# Designing a minibinder against an archaeal 5'-deoxynucleotidase

The target is the 5'-deoxynucleotidase from Candidatus Bathyarchaeota archaeon.

Target sequence: MTGIYEVLERLGRIKRTGWIMAKIPSDIAESIAEHTIKTVFTAMEICREMGLKDKEERIIKMALIHDLAETLTSDIPKPVKEKLDKRNIDKVSIEYFKTIIKDEELVKIYEEYIKGESIEAKIVDLADTIATYIQSVNYRTQYGIKTEHLETIIEHTGRSVIEKSEKLGLNVDSIVKKLIGI

Starting minibinder: GLTLQDRYRAEMAEEFREVIVRLAREGEISLDDAFELVDALKARAEALGYATPEQYRRYEEALEELARQ

Here is the predicted structure of the unmutated complex.
Amino acid sequence: MTGIYEVLERLGRIKRTGWIMAKIPSDIAESIAEHTIKTVFTAMEICREMGLKDKEERIIKMALIHDLAETLTSDIPKPVKEKLDKRNIDKVSIEYFKTIIKDEELVKIYEEYIKGESIEAKIVDLADTIATYIQSVNYRTQYGIKTEHLETIIEHTGRSVIEKSEKLGLNVDSIVKKLIGI
Amino acid sequence: GLTLQDRYRAEMAEEFREVIVRLAREGEISLDDAFELVDALKARAEALGYATPEQYRRYEEALEELARQ
């Protein structure tokens, strides 16, 4: 794996696993690259709502890179993850990331994201969940898709958005309305 | 026939498995977790249709060899 363009080409063609499991038709299924761009804009909006302009550059970089390896690790079912040592999962994810990104500063940003303790990491994590929620609702409302797995994604991400936004002291309704233009 | 998406998934999954085996050889992750990770990734690849059990045999054998040392 020799350059970012080859990684980005792959991520532009790979559909997110959750949409495949929800039986979203392949011609409208969101790719990892498409999801990433939406997460970046969502993270910027959250960052600005919180008045954290001095952290915006790091949040944008973190959102841009957050999913470069996450798709492969997201293929690991939650029951399996729960019996594994999380430190080992994190080591594999970080080491894989290093095979595709050689920039040591971006590696440190990715490690920060995986650790999940900084405000920047929490904002990107919330942005990721909001972007997934909005897309899942769009599939139901704009395309009329009603598979059981899609409804599960809507329910889980909707609940997660509320939980994560409350922990950050945010009015998530205001942010979501602004992102979808209402 | 595999789609372009399936080929890219298989390529990235192979790279991920190579990292798992390497880290296990280096002692950075436990063999038990390495086996669980490879098995979980194999199960998902089979469910999504982009790999067969034969494609994963190489990595299972590498971990088995390491376990015998």

All structures and binding effects described here come from computation, not from experiment.

## Design 1: E11L

With E11L, in the binder's first helix, predicted binding is unchanged. Glu11 forms a salt bridge with the target's Arg10, and leucine replaces it with a nonpolar contact to the same residue. Arginine can offer either its charged tip or its aliphatic stem, so this may be an even trade, especially as the binder's Glu15 also pairs with Arg10. The starting design remains the reference against which the next is compared.

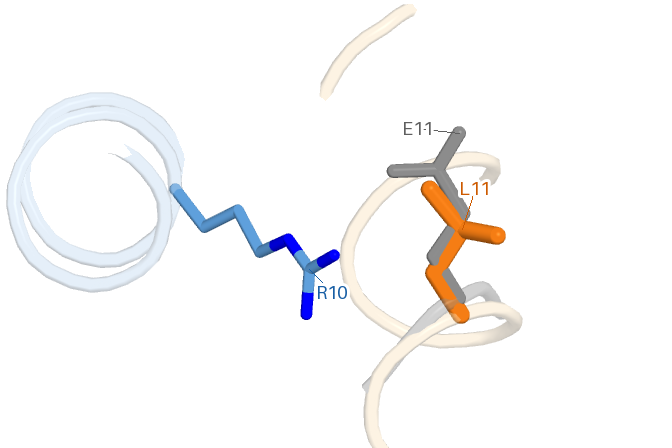
E11L beside the target's Arg10, with the old side chain in gray, the new one in orange and target residues in blue. The close-ups each come from a single predicted structure, whose polar contacts are dashed; the text counts only contacts that most of the models share.

## Design 2: E36S

E36S, in the second helix, has a neutral predicted effect. Glu36 pairs with the target's Lys83 and lies against its Leu84, whereas the short serine loses the salt bridge and only grazes Leu84. The ion pair seems to be worth little, as is common where water competes for both charges. The substitution is not kept.

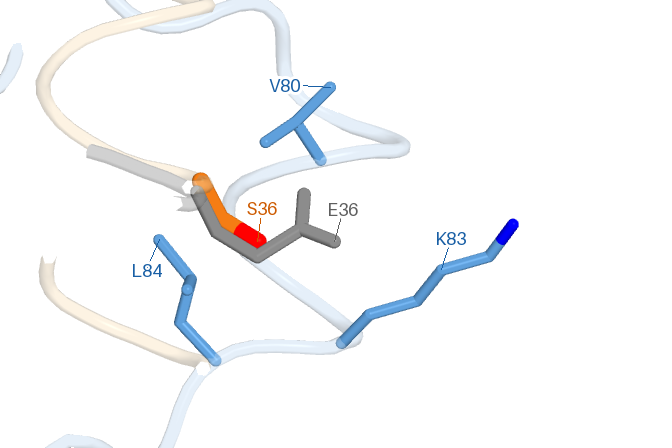
E36S with the target's Val80, Lys83 and Leu84.

## Design 3: E28S

Predicted affinity also holds steady with E28S, in the loop after the first helix. Glu28 engages the target's Lys91 through both a salt bridge and a hydrogen bond from the binder's backbone. Serine keeps only the hydrogen bond, which suggests that the negative charge is dispensable. The reference stays as it is.

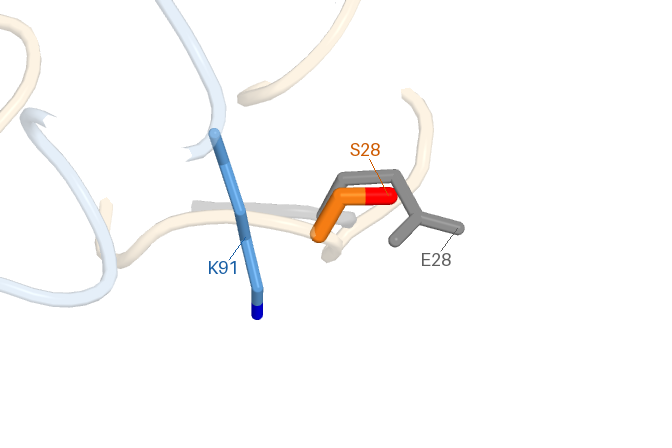
E28S next to the target's Lys91.

## Design 4: R9K and L37M

Together, R9K in the first helix and L37M in the second are predicted to strengthen binding. Arg9 touches the target's Ile14, hydrogen-bonds to Thr17 and the backbone of Lys15, and forms a salt bridge with Asp75. Lysine retains Ile14 and Asp75 but exchanges those hydrogen bonds for one to the target's Thr71.

Met37 keeps the leucine's contacts with the target's Ile76 and Leu84 and extends to Val92. Nearby, the binder's Ala40 now meets the target's Val80, and binder Leu41 meets target Asp75 and Ile76. A longer, flexible methionine may fit this hydrophobic patch more closely, but neither substitution is tested alone, so the credit cannot be assigned. Both are carried into the new reference.

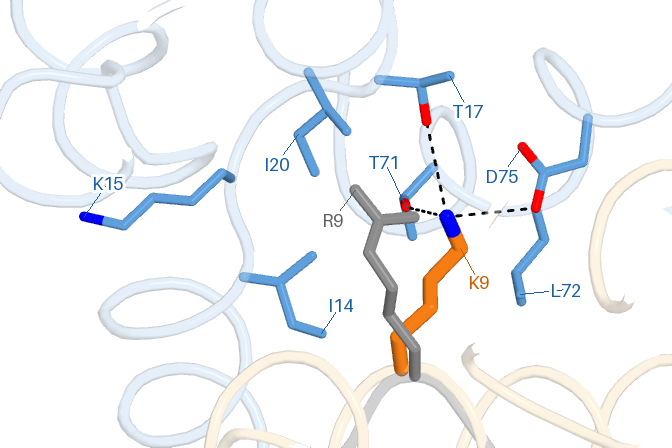
R9K among the target's Ile14, Lys15, Thr17, Ile20, Thr71, Leu72 and Asp75.

## Design 5: Q5H

Q5H, early in the first helix, leaves predicted binding unchanged. In the reference, Gln5 lies along the target's Arg13, Ile14 and Lys15. Histidine gives up Arg13, reaches Ile20 and hydrogen-bonds to the Lys15 backbone, while the binder's Lys9 loses touch with the target's Ile14. These gains and losses may simply cancel, and Gln5 stays.

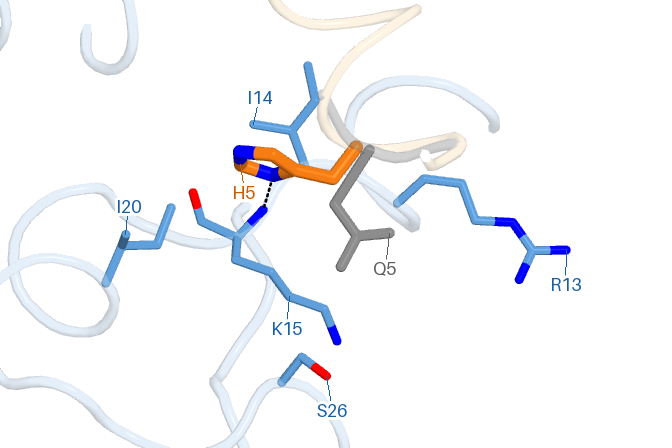
Q5H with the target's Arg13, Ile14, Lys15, Ile20 and Ser26.

## Design 6: Q5A

The Q5A design is expected to bind about as well as the reference. Of the glutamine's partners on the target, alanine reaches only Arg13, and the binder's Lys9 picks up a contact with the target's Leu72. Since most of the side chain can go without apparent cost, position 5 probably contributes little, although alanine's preference for helices could offset a small loss. The reference is retained.

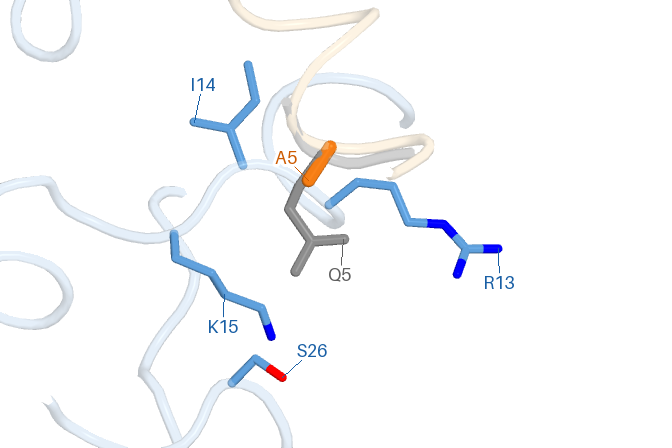
Q5A with the target's Arg13, Ile14, Lys15 and Ser26.

## Design 7: E36L

Predicted affinity increases with E36L, in the second helix. In the current reference, Glu36 rests against the target's Leu84 without the salt bridge seen at the start. Leucine touches the same residue, so the likely difference is in the chemistry: a nonpolar side chain now covers a nonpolar partner, with no carboxylate to strip of water. This would also fit the neutral result for serine, which removes the charge but offers almost no surface.

Elsewhere, the binder's Arg44 gains a contact with the target's Thr17, while binder Lys9 and Ala40 let go of target Thr71 and Val80, respectively. E36L joins R9K and L37M in the reference.

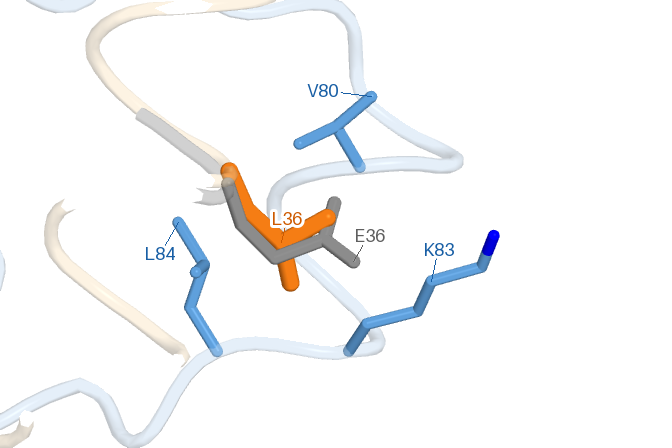
E36L with the target's Val80, Lys83 and Leu84.

## Design 8: Q5H and A13S

Combining Q5H with A13S, both in the first helix, makes no clear difference to predicted affinity. In this reference Gln5 already hydrogen-bonds to the backbone of the target's Lys15; histidine does the same and shifts its other contact from Arg13 to Ile14. Binder residue 13 only brushes the target's Leu72, whether it is alanine or serine. The binder's Lys9 regains hydrogen bonding to the target's Thr71 with no net benefit, and neither substitution is adopted.

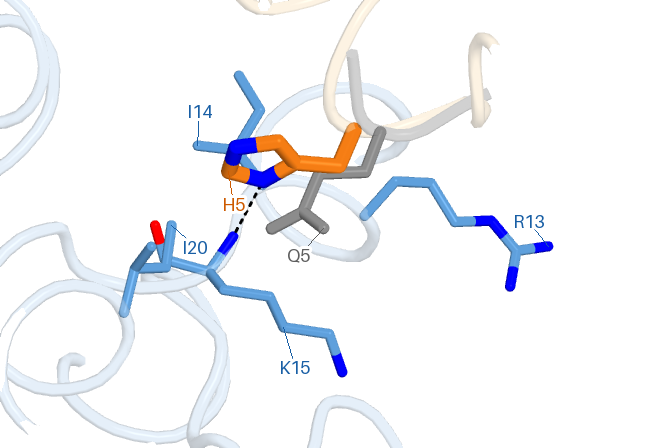
Q5H with the target's Arg13, Ile14, Lys15 and Ile20.

## Design 9: L48F

For L48F, late in the second helix, predicted binding is unchanged. Leu48 leans on the target's Ile20, but the bulkier phenylalanine finds no stable partner. The binder's Lys9 also loses its hydrogen bond to the target's Thr17 and its salt bridge to Asp75, and binder Glu11 comes close to the like-charged target Glu6. The contacts do not explain why this costs so little. Leu48 is kept.

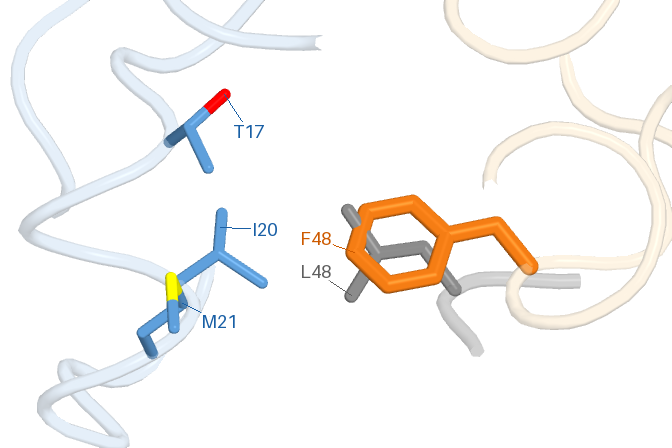
L48F near the target's Thr17, Ile20 and Met21.

## Design 10: E28K

Reversing the loop charge with E28K is predicted neither to strengthen nor to weaken binding. The salt bridge to the target's Lys91 disappears, while the backbone hydrogen bond survives. As with serine, the acid appears unnecessary, and a flexible lysine can presumably turn its charge toward solvent. The reference keeps Glu28.

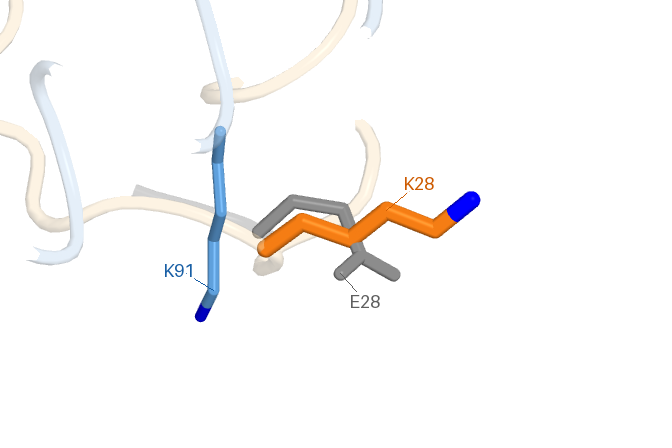
E28K next to the target's Lys91.

## Design 11: Q5H and L48F

The predicted effect of pairing Q5H with L48F is neutral. His5 again trades the target's Arg13 for Ile14 and preserves the hydrogen bond to the Lys15 backbone. This time Phe48 does touch the target's Ile20, as leucine did. The outcome is similar with or without that contact, so it is probably peripheral. Neither substitution is carried forward.

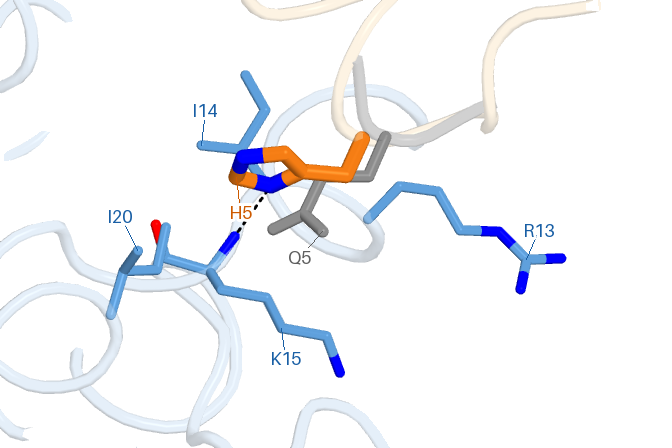
Q5H alongside the target's Arg13, Ile14, Lys15 and Ile20.

## Design 12: E28L

E28L, in the loop, is expected to give a weaker binder. Leucine keeps the backbone hydrogen bond to the target's Lys91 and loses the salt bridge, but so do serine and lysine, neither of which carries a predicted penalty. The more plausible cause is a hydrophobic side chain that finds no nonpolar partner on the target and may suit the loop poorly. New contacts elsewhere, including binder Leu41 with target Ile76, do not make up for it, and the substitution is dropped.

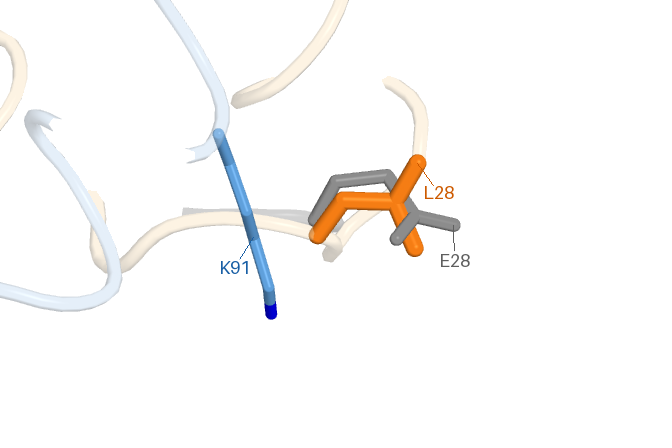
E28L next to the target's Lys91.

## Design 13: A40G

Predicted affinity decreases with A40G, in the second helix. The methyl group of Ala40 sits against the target's Ile76, whereas glycine makes only glancing contact with Asp75, Pro77 and Val80. A helical turn away, the binder's Arg44 loses its salt bridge to the target's Asp75 and moves from Thr17 to Met21. Glycine likely both removes a snug contact and loosens the helix that positions this arginine. Ala40 stays in the reference.

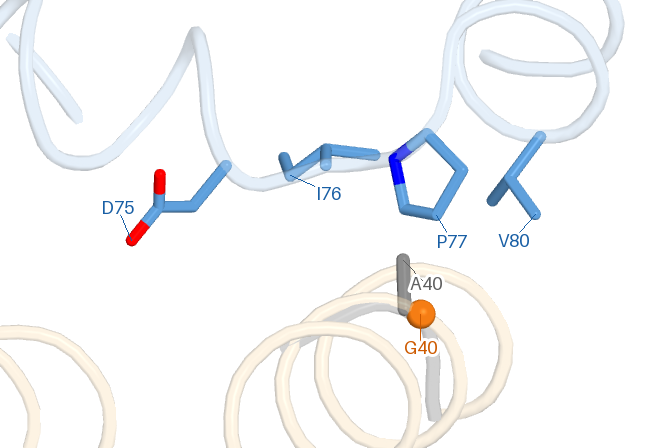
A40G with the target's Asp75, Ile76, Pro77 and Val80.

## Design 14: Q5H and D39E

With Q5H in the first helix and D39E in the second, predicted binding is unchanged. His5 once more touches the target's Ile14 in place of Arg13 and holds the Lys15 backbone. Binder residue 39 has no persistent contact with the target as either aspartate or glutamate, so lengthening it has little to act on. The reference stands.

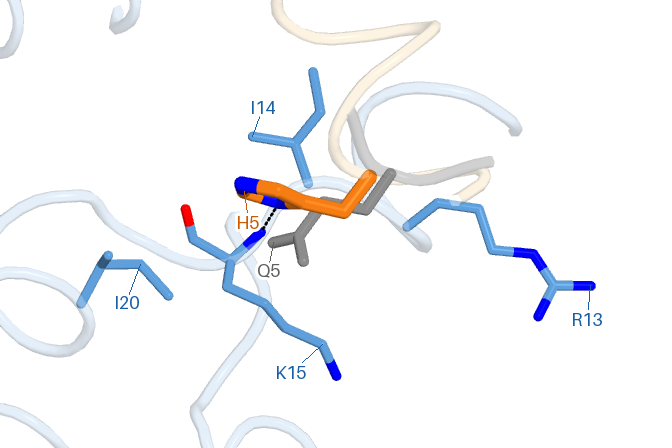
Q5H beside the target's Arg13, Ile14, Lys15 and Ile20.

## Design 15: K9P

K9P, within the first helix, has a negative predicted effect. Lys9 hydrogen-bonds to the target's Thr17 and pairs with Asp75, while proline merely touches Ile14. Those polar contacts also vanish with L48F alone at no evident cost, so their loss may not be the whole explanation. Proline lacks the backbone NH that a helix needs and may distort this one, consistent with the neighboring binder Tyr8 losing contact with the target's Glu9. Lysine is retained.

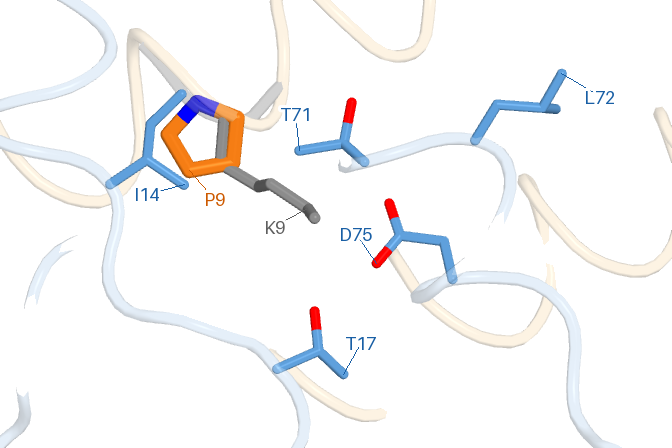
K9P with the target's Ile14, Thr17, Thr71, Leu72 and Asp75.

## Design 16: D33Y

D33Y, near the start of the second helix, is predicted to weaken binding sharply. Asp33 lies against the target's Leu84 and hydrogen-bonds to Asn88 and the backbone of Asp85. Tyrosine touches all of these residues but makes neither hydrogen bond. A compact carboxylate seems well matched to this spot, where the target passes from loop into helix, and a large ring may push the partners out of register. In keeping with that, binder Met12, Val19 and Ile29 lose their contacts with target Ile14, Val92 and Lys91, respectively. The substitution is rejected.

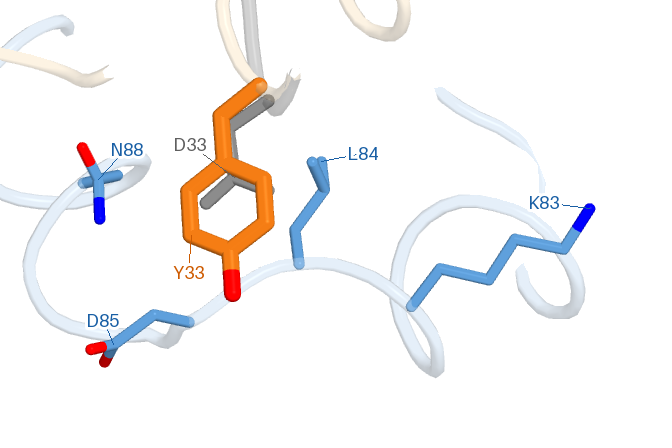
D33Y with the target's Lys83, Leu84, Asp85 and Asn88.

## Design 17: E15D

Predicted affinity is about the same with E15D, in the first helix. Glu15 forms a salt bridge with the target's Arg10 and both touches and hydrogen-bonds to Tyr96. The shorter aspartate keeps the salt bridge and the contact with Tyr96, but hydrogen-bonds to the target's Thr2 instead. Either acid appears to serve, and the reference is left alone.

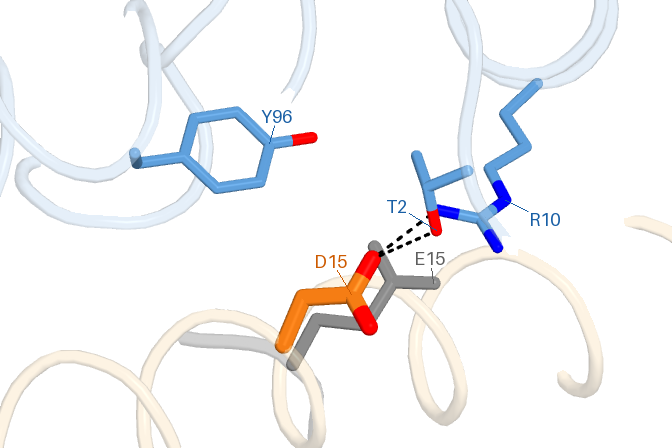
E15D with the target's Thr2, Arg10 and Tyr96.

## The final design

The best design overall is design 7, which carries R9K, E36L and L37M. It is expected to be a stronger binder than the starting design, and its interface is modelled with confidence.

Final sequence: GLTLQDRYKAEMAEEFREVIVRLAREGEISLDDAFLMVDALKARAEALGYATPEQYRRYEEALEELARQ

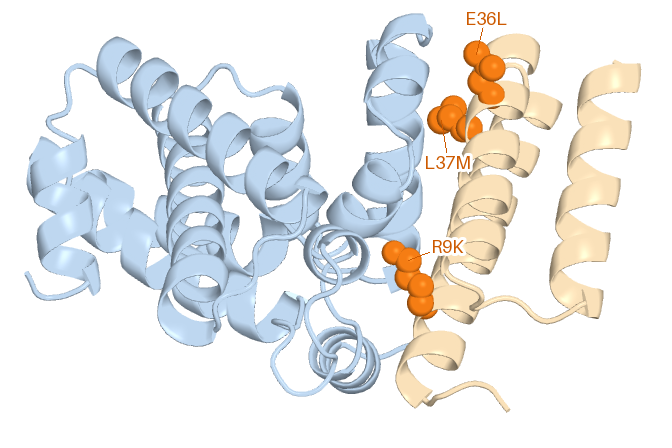
The final complex, with the target in pale blue, the binder in pale orange and the side chains that differ from the start as orange spheres.

## What this target wants from a binder

The predictions favor nonpolar side chains on the second helix, facing the target's Ile76, Leu84, Ile89 and Val92: leucine at binder position 36, alanine over glycine at 40, and methionine at 37, though the last is supported only together with R9K. Beside this patch, they strongly favor aspartate over tyrosine at 33, where it hydrogen-bonds to the target's Asp85 backbone and Asn88.

On the first helix, binder Tyr8 and Met12 cover the target's surface around Arg10 and Ile14, while binder Phe16, Val19, Ile20 and Leu23 gather around target Val92 and Tyr96. These residues are never varied, so their importance is inferred from the models alone. The same models place binder Lys9 and Arg44 against the target's Asp75, and an acid at binder position 15 against the target's Arg10.

Binder positions 5, 11, 13, 39 and 48 accept the substitutions tried with no predicted gain or loss, and position 28 tolerates polar side chains of either charge or none. The predictions argue against leucine at that loop position, proline at 9, glycine at 40 and, above all, a bulky aromatic ring in place of Asp33.